# Recognition of an RRM Domain by a Nanobody

The target was an RRM domain-containing protein from Amniota.

Target sequence: MASSSGTDVIQVTNVSPSASSEQMRTLFGFLGKIEELRLFPPDDSPLPVSSRVCFVKFHDPDSAVVAQHLTNTVFVDRALIVVPYAEVKQPTRVVVHKTAFES

Starting nanobody, numbered sequentially along the chain: QVQLVESGGGLVQAGGSLRLSCAASGSISNVLLMGWYRQAPGKQRELVATIFKNGKTSYADSVKGRFTISRDNAKNTVYLQMNSLKPEDTAVYYCRHVYLGGGWIVSYWGQGTQVTVSS

Predicted starting complex, target first:
């Protein structure tokens, strides 16, 4: 069970500025139950951008591994790049900031 | 419009094998993935195996090592080879295709094929 399979979060880049969070949720929902999804900039942002970035946290880390198979899949108007997102923790940053600022 | 037709289900003794097929007809465009799901009586439909456009595959833990998903790209047909079948594999098996367009996603389901594994 407690495998070193890595993260339950993926980072999806090269996302079309026309893609909505609902479309991303529908797409990645085929691969597993989504615990949280965030699209930057968000759906209602007036910010003109050339691409968006989406983070997806799955309930099951195996879904995050499977989702990486969507790399190079054209969605809307361009090919997605899907990589594992190590929300791991930059150990140096985490240690320093946790002791100094989180209490 | 796409229609999916499953075949290959039936009754088999435990330890036996079956091969399911799912052929797609109609207008086919950019397929994202094809997969097999199953639903046992009184249970929710669950994902069994997936094959992506690039050929990569994924399996539920309960079937790893026993089931193999494959496809024939020229025929838009997906197969599920089921070996070492157990009574717990008894279910209606559904084929699913997921397609992408410019800004839309659509999926199609087959009608289902019964697989019954007797002891």
């Amino acid at each position: 069970m407690a495998s070193s399979s890595g993260t339950d979060v993926i980072q999806v880049t090269n996302v079309s500025p026309s893609a909505s969070s609902e479309q991303m949720r529908t797409l990645f929902g085929f691969l597993g139950k989504i615990e949280e999804l965030r699209l930057f900039p968000p759906d209602d942002s007036p910010l003109p951008v050339s691409s968006r970035v989406c983070f997806v946290k799955f309930h099951d880390p195996d879904s995050a591994v499977v989702a990486q198979h969507l790399t190079n899949t054209v969605f809307v108007d361009r090919a997605l790049i899907v990589v594992p997102y190590a929300e791991v923790k930059q150990p140096t940053r985490v240690v320093v900031h946790k002791t100094a600022f989180e209490s | 419009q796409v229609q999916l037709v499953e075949s290959g289900g039936g009754l088999v003794q435990a330890g036996g094998s079956l091969r399911l097929s799912c052929a797609a007809s109609g207008s086919i465009s950019n397929v994202l993935l094809m997969g097999w799901y199953r639903q046992a009586p009184g249970k929710q439909r669950e994902l069994v195996a997936t094959i992506f456009k690039n050929g990569k595959t994924s399996y539920a833990d309960s079937v790893k090592g026993r089931f193999t998903i494959s496809r024939d790209n020229a025929k838009n047909t997906v197969y599920l080879q089921m070996n070492s079948l157990k009574p717990e594999d008894t279910a209606v098996y559904y084929c699913r295709h997921v397609y992408l367009g410019g800004g839309w996603i659509v999926s199609y389901w087959g009608q289902g094929t019964q697989v019954t594994v007797s002891s």

All structures and outcomes described here were computed, and none rests on a binding measurement.

## Side chains of CDR2 and CDR1

The first mutant changed phenylalanine 52 to aspartate and serine 58 to aspartate, both in the nanobody's CDR2. Predicted binding was reduced. Neither the starting design nor the mutant could be placed reliably on the target, so contacts offered no explanation. The starting design remained the template, the best design so far and the basis for the next mutant.

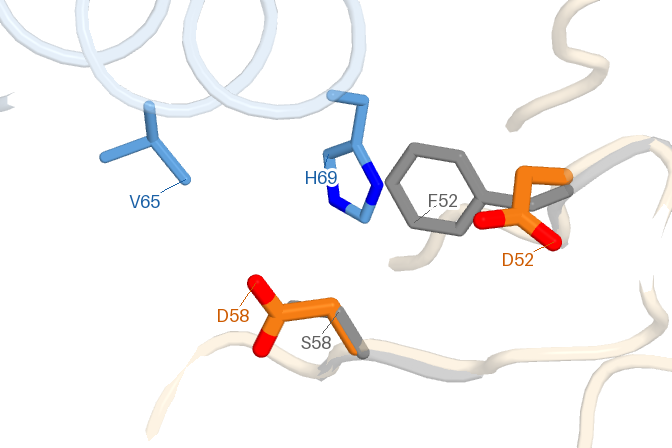
Phenylalanine 52 to aspartate and serine 58 to aspartate, with the old binder laid onto the new pose: old side chains are gray, new ones orange, and target Val65 and His69 blue. Each close-up shows one of several predicted models, with close polar atoms joined by dashes; the discussion ignores those that don't recur across predictions.

With leucine 33 to tryptophan, in CDR1, predicted affinity fell. The change put a bulky double ring in place of a branched aliphatic group, but the binding geometry was again uncertain before and after. Leucine was retained.

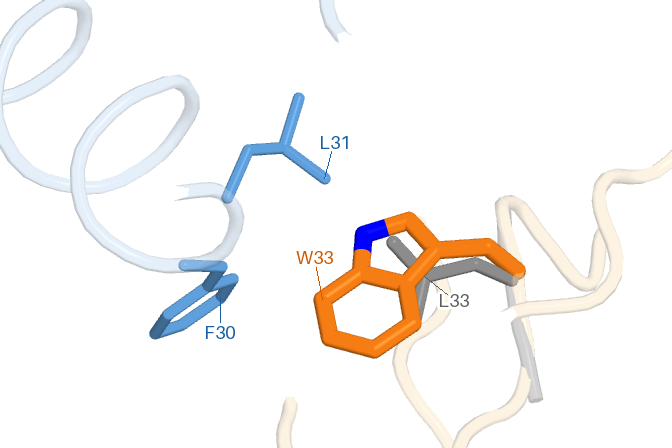
Leucine 33 to tryptophan, shown with target Phe30 and Leu31.

## Along the CDR3 loop

Changing valine 98 to alanine greatly improved predicted binding. A well-defined complex emerged, in which the methyl group of the nanobody's Ala98 lay against Phe30, on a target helix. Valine branches close to the backbone, and its two extra methyl groups may have left too little room for that aromatic ring. This mutant became the template.

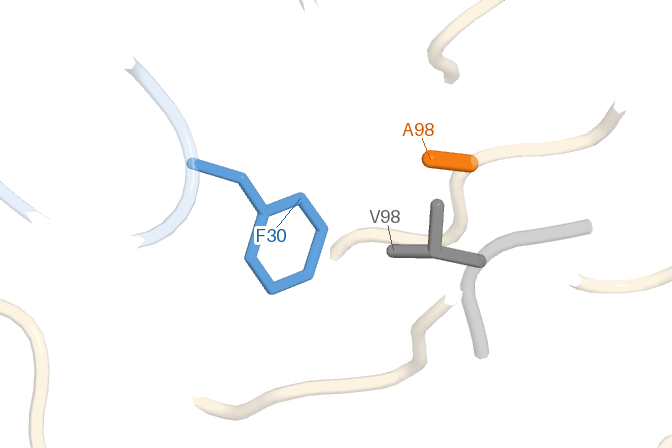
Valine 98 to alanine, shown with target Phe30.

The next mutant, tryptophan 104 to serine, was inferior by the score. The tryptophan had rested against target Gln23, whereas serine only grazed it. A broad ring can cover the side of a glutamine as a short hydroxyl side chain cannot, and losing that cover probably accounted for the decline. The template kept Trp104.

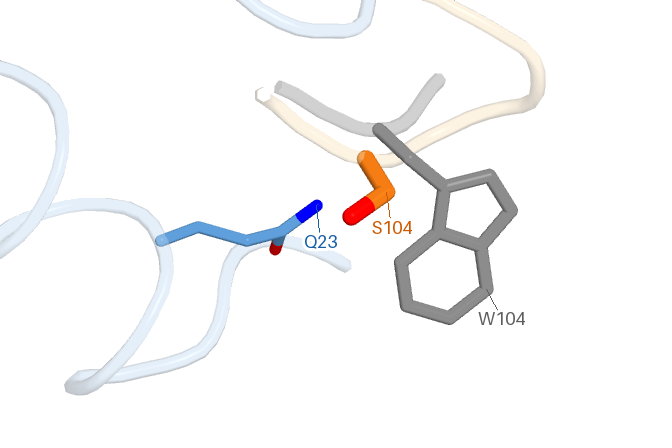
Tryptophan 104 to serine, shown with target Gln23.

Predicted affinity fell sharply when the neighboring position was changed from isoleucine 105 to alanine. Isoleucine had touched target Gln23, Thr26 and Leu27 on the helix and Phe75 on a strand, bridging two structural elements. With alanine, the complex was no longer well defined. A lone methyl group was presumably too small to fill this largely nonpolar space, and the change was discarded.

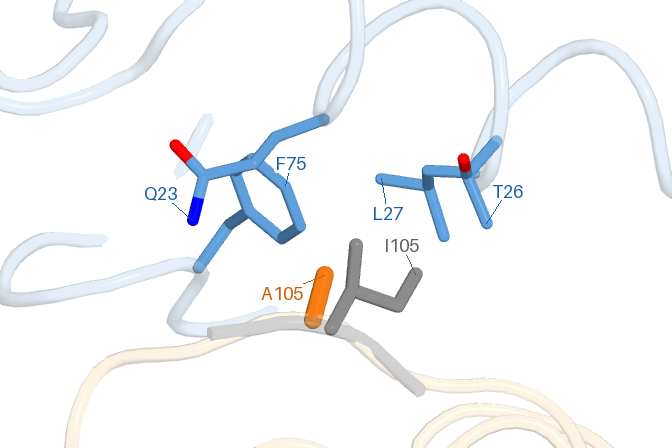
Isoleucine 105 to alanine, shown with target Gln23, Thr26, Leu27 and Phe75.

## The target's helical face and adjoining strand

Leucine 33 to phenylalanine, combined with phenylalanine 52 to threonine, gave a mutant far inferior by the score. In the template, the nanobody's Leu33 met target Phe30 and Leu70, while its Phe52 spread across Leu31, Val66, His69 and Leu70. The mutant had no dependable placement. Crowding at position 33 or lost hydrophobic surface at 52 could each have been responsible, and neither change was kept.

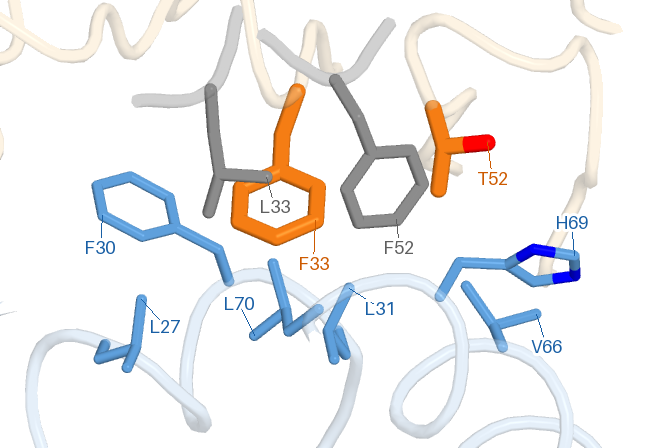
Leucine 33 to phenylalanine and phenylalanine 52 to threonine, shown with target Leu27, Phe30, Leu31, Val66, His69 and Leu70.

For arginine 96 to isoleucine, at the base of CDR3, predicted binding was greatly reduced. The arginine had lain against target Phe30, and without it the docking became uncertain. Although isoleucine is more hydrophobic, it lacks arginine's reach and its flat, positively charged tip, which pairs well with aromatic rings. Either property may have mattered, and Arg96 stayed.

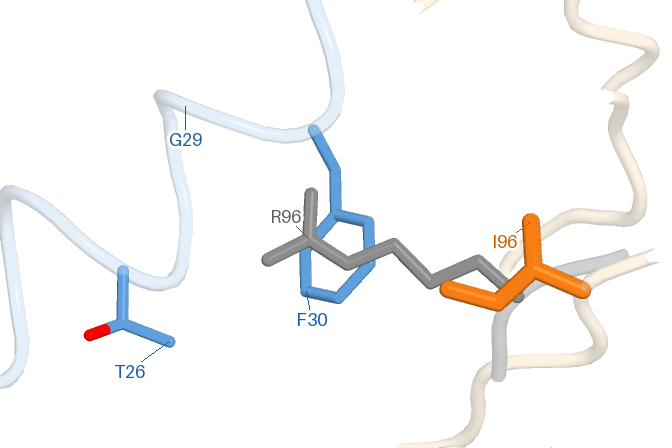
Arginine 96 to isoleucine, shown with target Thr26, Gly29 and Phe30.

Two adjacent CDR3 changes, valine 106 to serine and serine 107 to threonine, together raised predicted affinity. Position 106 had no persistent contact with the target in either form, and position 107 only brushed target Thr26 before and after. The contacts therefore did not explain the gain, nor could it be assigned to one change. Both passed into the new template.

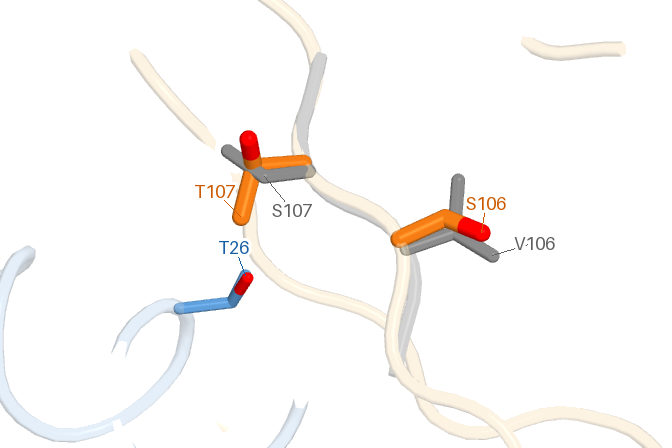
Valine 106 to serine and serine 107 to threonine, shown with target Thr26.

Leucine 100 to arginine, also in CDR3, brought a steep fall in predicted affinity. The leucine had nestled against target Phe75 and Val76, where the strand runs into a loop, and the mutant lacked a reliable binding mode. These two nonpolar residues probably suited a compact hydrocarbon better than a long side chain whose charge is costly to remove from water. Leu100 was retained.

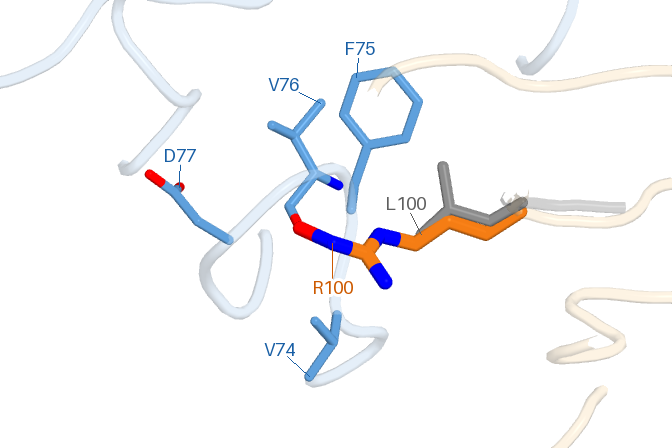
Leucine 100 to arginine, shown with target Val74, Phe75, Val76 and Asp77.

A mutant pairing leucine 33 to glutamate with tyrosine 99 to leucine showed much reduced predicted binding. The nanobody's Leu33 had sat among target Phe30, Leu31 and Leu70, whereas its Tyr99, in CDR3, had made no lasting target contact. No clear complex was obtained after the changes. A carboxylate among three hydrophobic residues was a plausible cause, although an effect of position 99 on loop shape could not be excluded. The template stayed as it was.

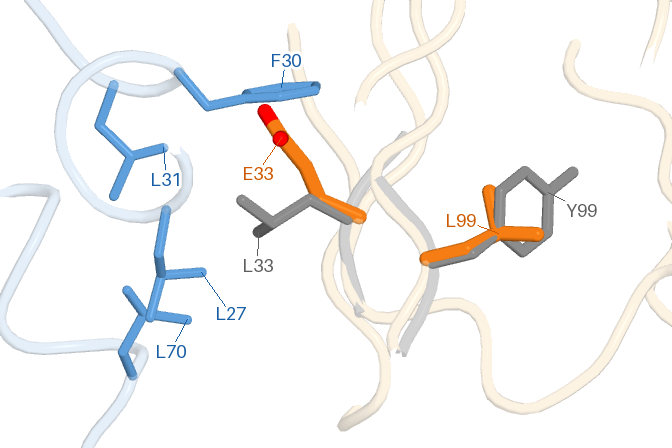
Leucine 33 to glutamate and tyrosine 99 to leucine, with the mutant laid onto the earlier design's pose beside target Leu27, Phe30, Leu31 and Leu70.

## The CDR2 side of the interface

When CDR2 was changed from serine 58 to glutamate, predicted binding was reduced. Serine had touched target Val66; glutamate kept that contact, reached His69 as well and formed a hydrogen bond to it. The added contacts did not account for the decline. Possibly the cost of partly burying a charge outweighed the new bond. Serine remained in the template.

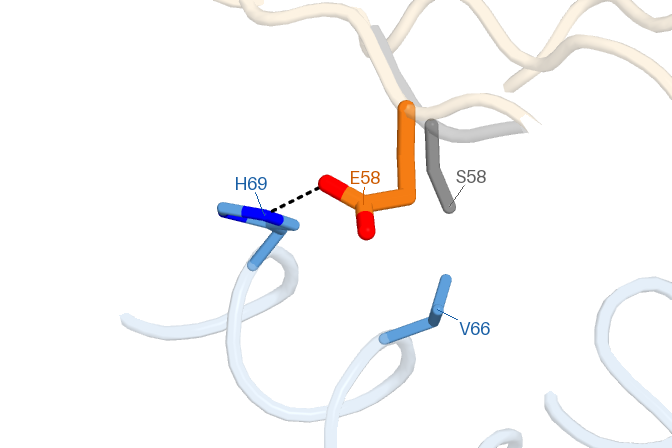
Serine 58 to glutamate, shown with target Val66 and His69.

Predicted affinity dropped a long way with leucine 33 to threonine and phenylalanine 52 to tyrosine. The two original nanobody residues had shared target Leu31 and Leu70, forming a continuous hydrophobic patch from Phe30 to Val66 and His69. The mutant could not be positioned with confidence. Each change brought a hydroxyl group to this patch, and threonine also shortened the reach of position 33. Their effects could not be separated, and both were dropped.

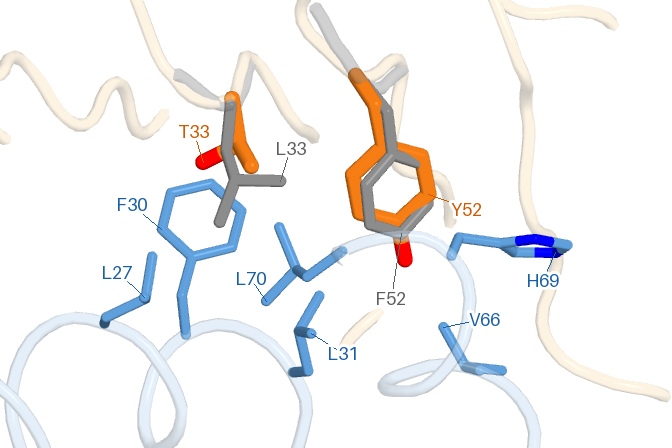
Leucine 33 to threonine and phenylalanine 52 to tyrosine, with the mutant laid onto the earlier design's pose beside target Leu27, Phe30, Leu31, Val66, His69 and Leu70.

## The CDR3 tip and the surface around target Leu31

Glycine 103 to methionine, in CDR3, proved inferior by the score. The backbone hydrogen bond from this position to target Gln23 survived, and the new side chain added contacts with target Ser18 and Val76. Once more, extra contacts did not explain the result. Glycine may have allowed a loop conformation that was less comfortable with a side chain present, and it was kept.

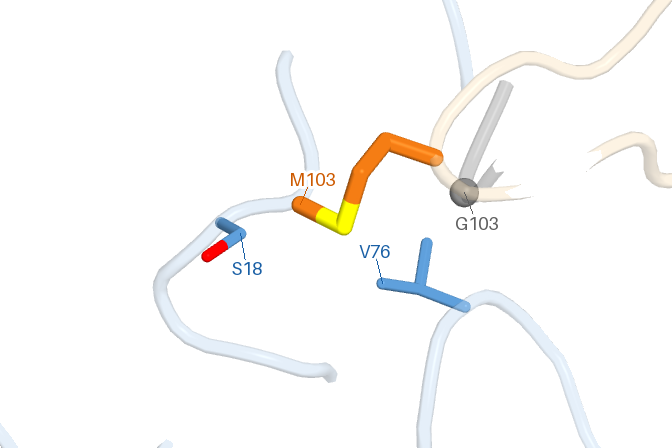
Glycine 103 to methionine, shown with target Ser18 and Val76.

Threonine 50 to proline, at the start of CDR2, improved predicted binding. Threonine had made only glancing contact with target Phe30 and Leu31, whereas proline sat squarely against Leu31. Its nonpolar ring probably matched the leucine better than a hydroxyl-bearing side chain, and it may also have stiffened the local backbone. The mutant was adopted as the template.

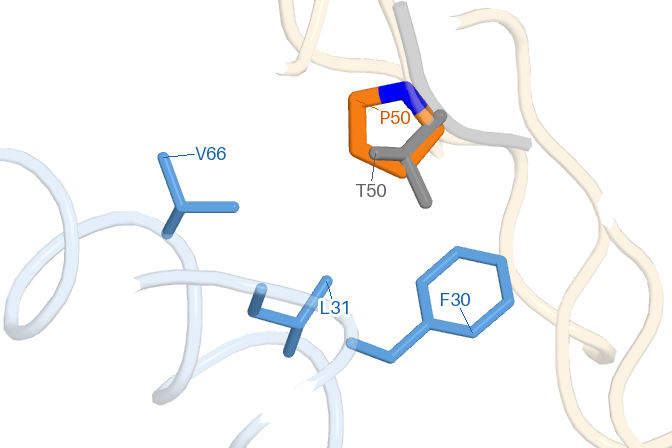
Threonine 50 to proline, shown with target Phe30, Leu31 and Val66.

The combination of arginine 96 to tyrosine and leucine 100 to tyrosine was far inferior by the score. The template's contacts, Arg96 with target Phe30 and Leu100 with target Phe75 and Val76, gave way to an ill-defined complex. Rigid phenol rings apparently could not stand in at one or both sites. This agreed with the earlier single changes at these positions but did not apportion the loss, and neither tyrosine was carried forward.

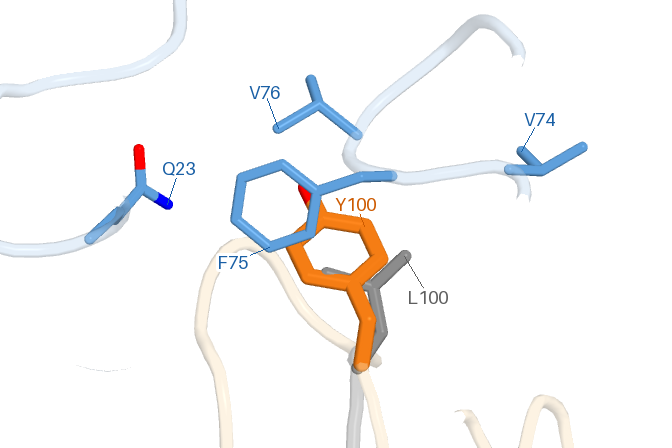
Arginine 96 to tyrosine and leucine 100 to tyrosine, with position 100 shown beside target Gln23, Val74, Phe75 and Val76.

With leucine 33 to tyrosine alone, predicted affinity fell heavily. Leucine had fitted between target Phe30, Leu31 and Leu70, while the tyrosine mutant found no convincing orientation. Every replacement tried here, whether aromatic, acidic or small and polar, had appeared in an inferior mutant, though several came with a second change. The site thus seemed to call for both the size and the nonpolar character of leucine, which was retained.

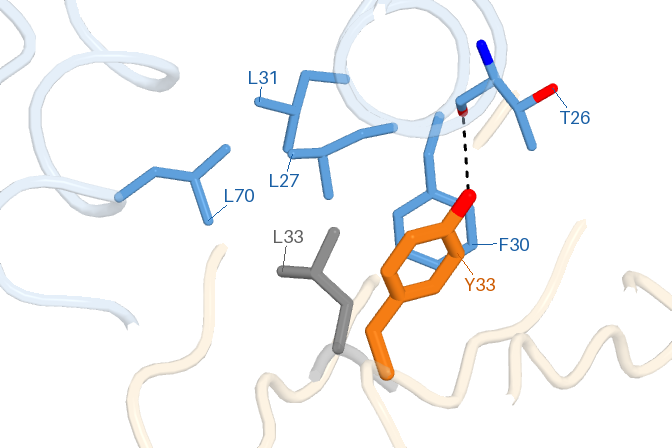
Leucine 33 to tyrosine, shown with target Thr26, Leu27, Phe30, Leu31 and Leu70.

## What the target asks of a binder

The best design carried threonine 50 to proline, valine 98 to alanine, valine 106 to serine and serine 107 to threonine. Its predicted binding was far better than that of the starting nanobody, and its modelled interface was well defined.

Final sequence: QVQLVESGGGLVQAGGSLRLSCAASGSISNVLLMGWYRQAPGKQRELVAPIFKNGKTSYADSVKGRFTISRDNAKNTVYLQMNSLKPEDTAVYYCRHAYLGGGWISTYWGQGTQVTVSS

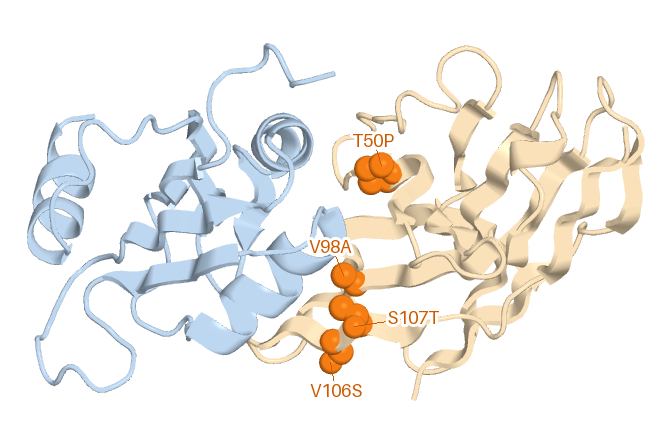
The final complex, with the target in pale blue, the nanobody in pale orange and side chains that differ from the start as orange spheres.

The predictions favored a closely fitted, mostly hydrophobic surface. Around target Phe30 and Leu31, that meant a small alanine at nanobody position 98, a long arginine at 96, leucine at 33 and proline at 50. The framework contributed too: Tyr37 touched target Phe30 and hydrogen-bonded to its backbone, and Leu47 met target Leu31. The nanobody's Phe52 extended the patch to target Val66, His69 and Leu70, although it was never changed on its own.

Toward target Gln23, Phe75 and Val76, the predictions favored substantial nonpolar side chains at nanobody positions 100, 104 and 105, with glycine at 103. A small, neutral serine was preferred at 58, and Ser106 and Thr107 were favored as a pair.

They argued against extra bulk at 98, aromatic rings at 33, trimming 104 or 105, and charge at 58 or 100. An added contact or hydrogen bond was not in itself enough to improve predicted binding.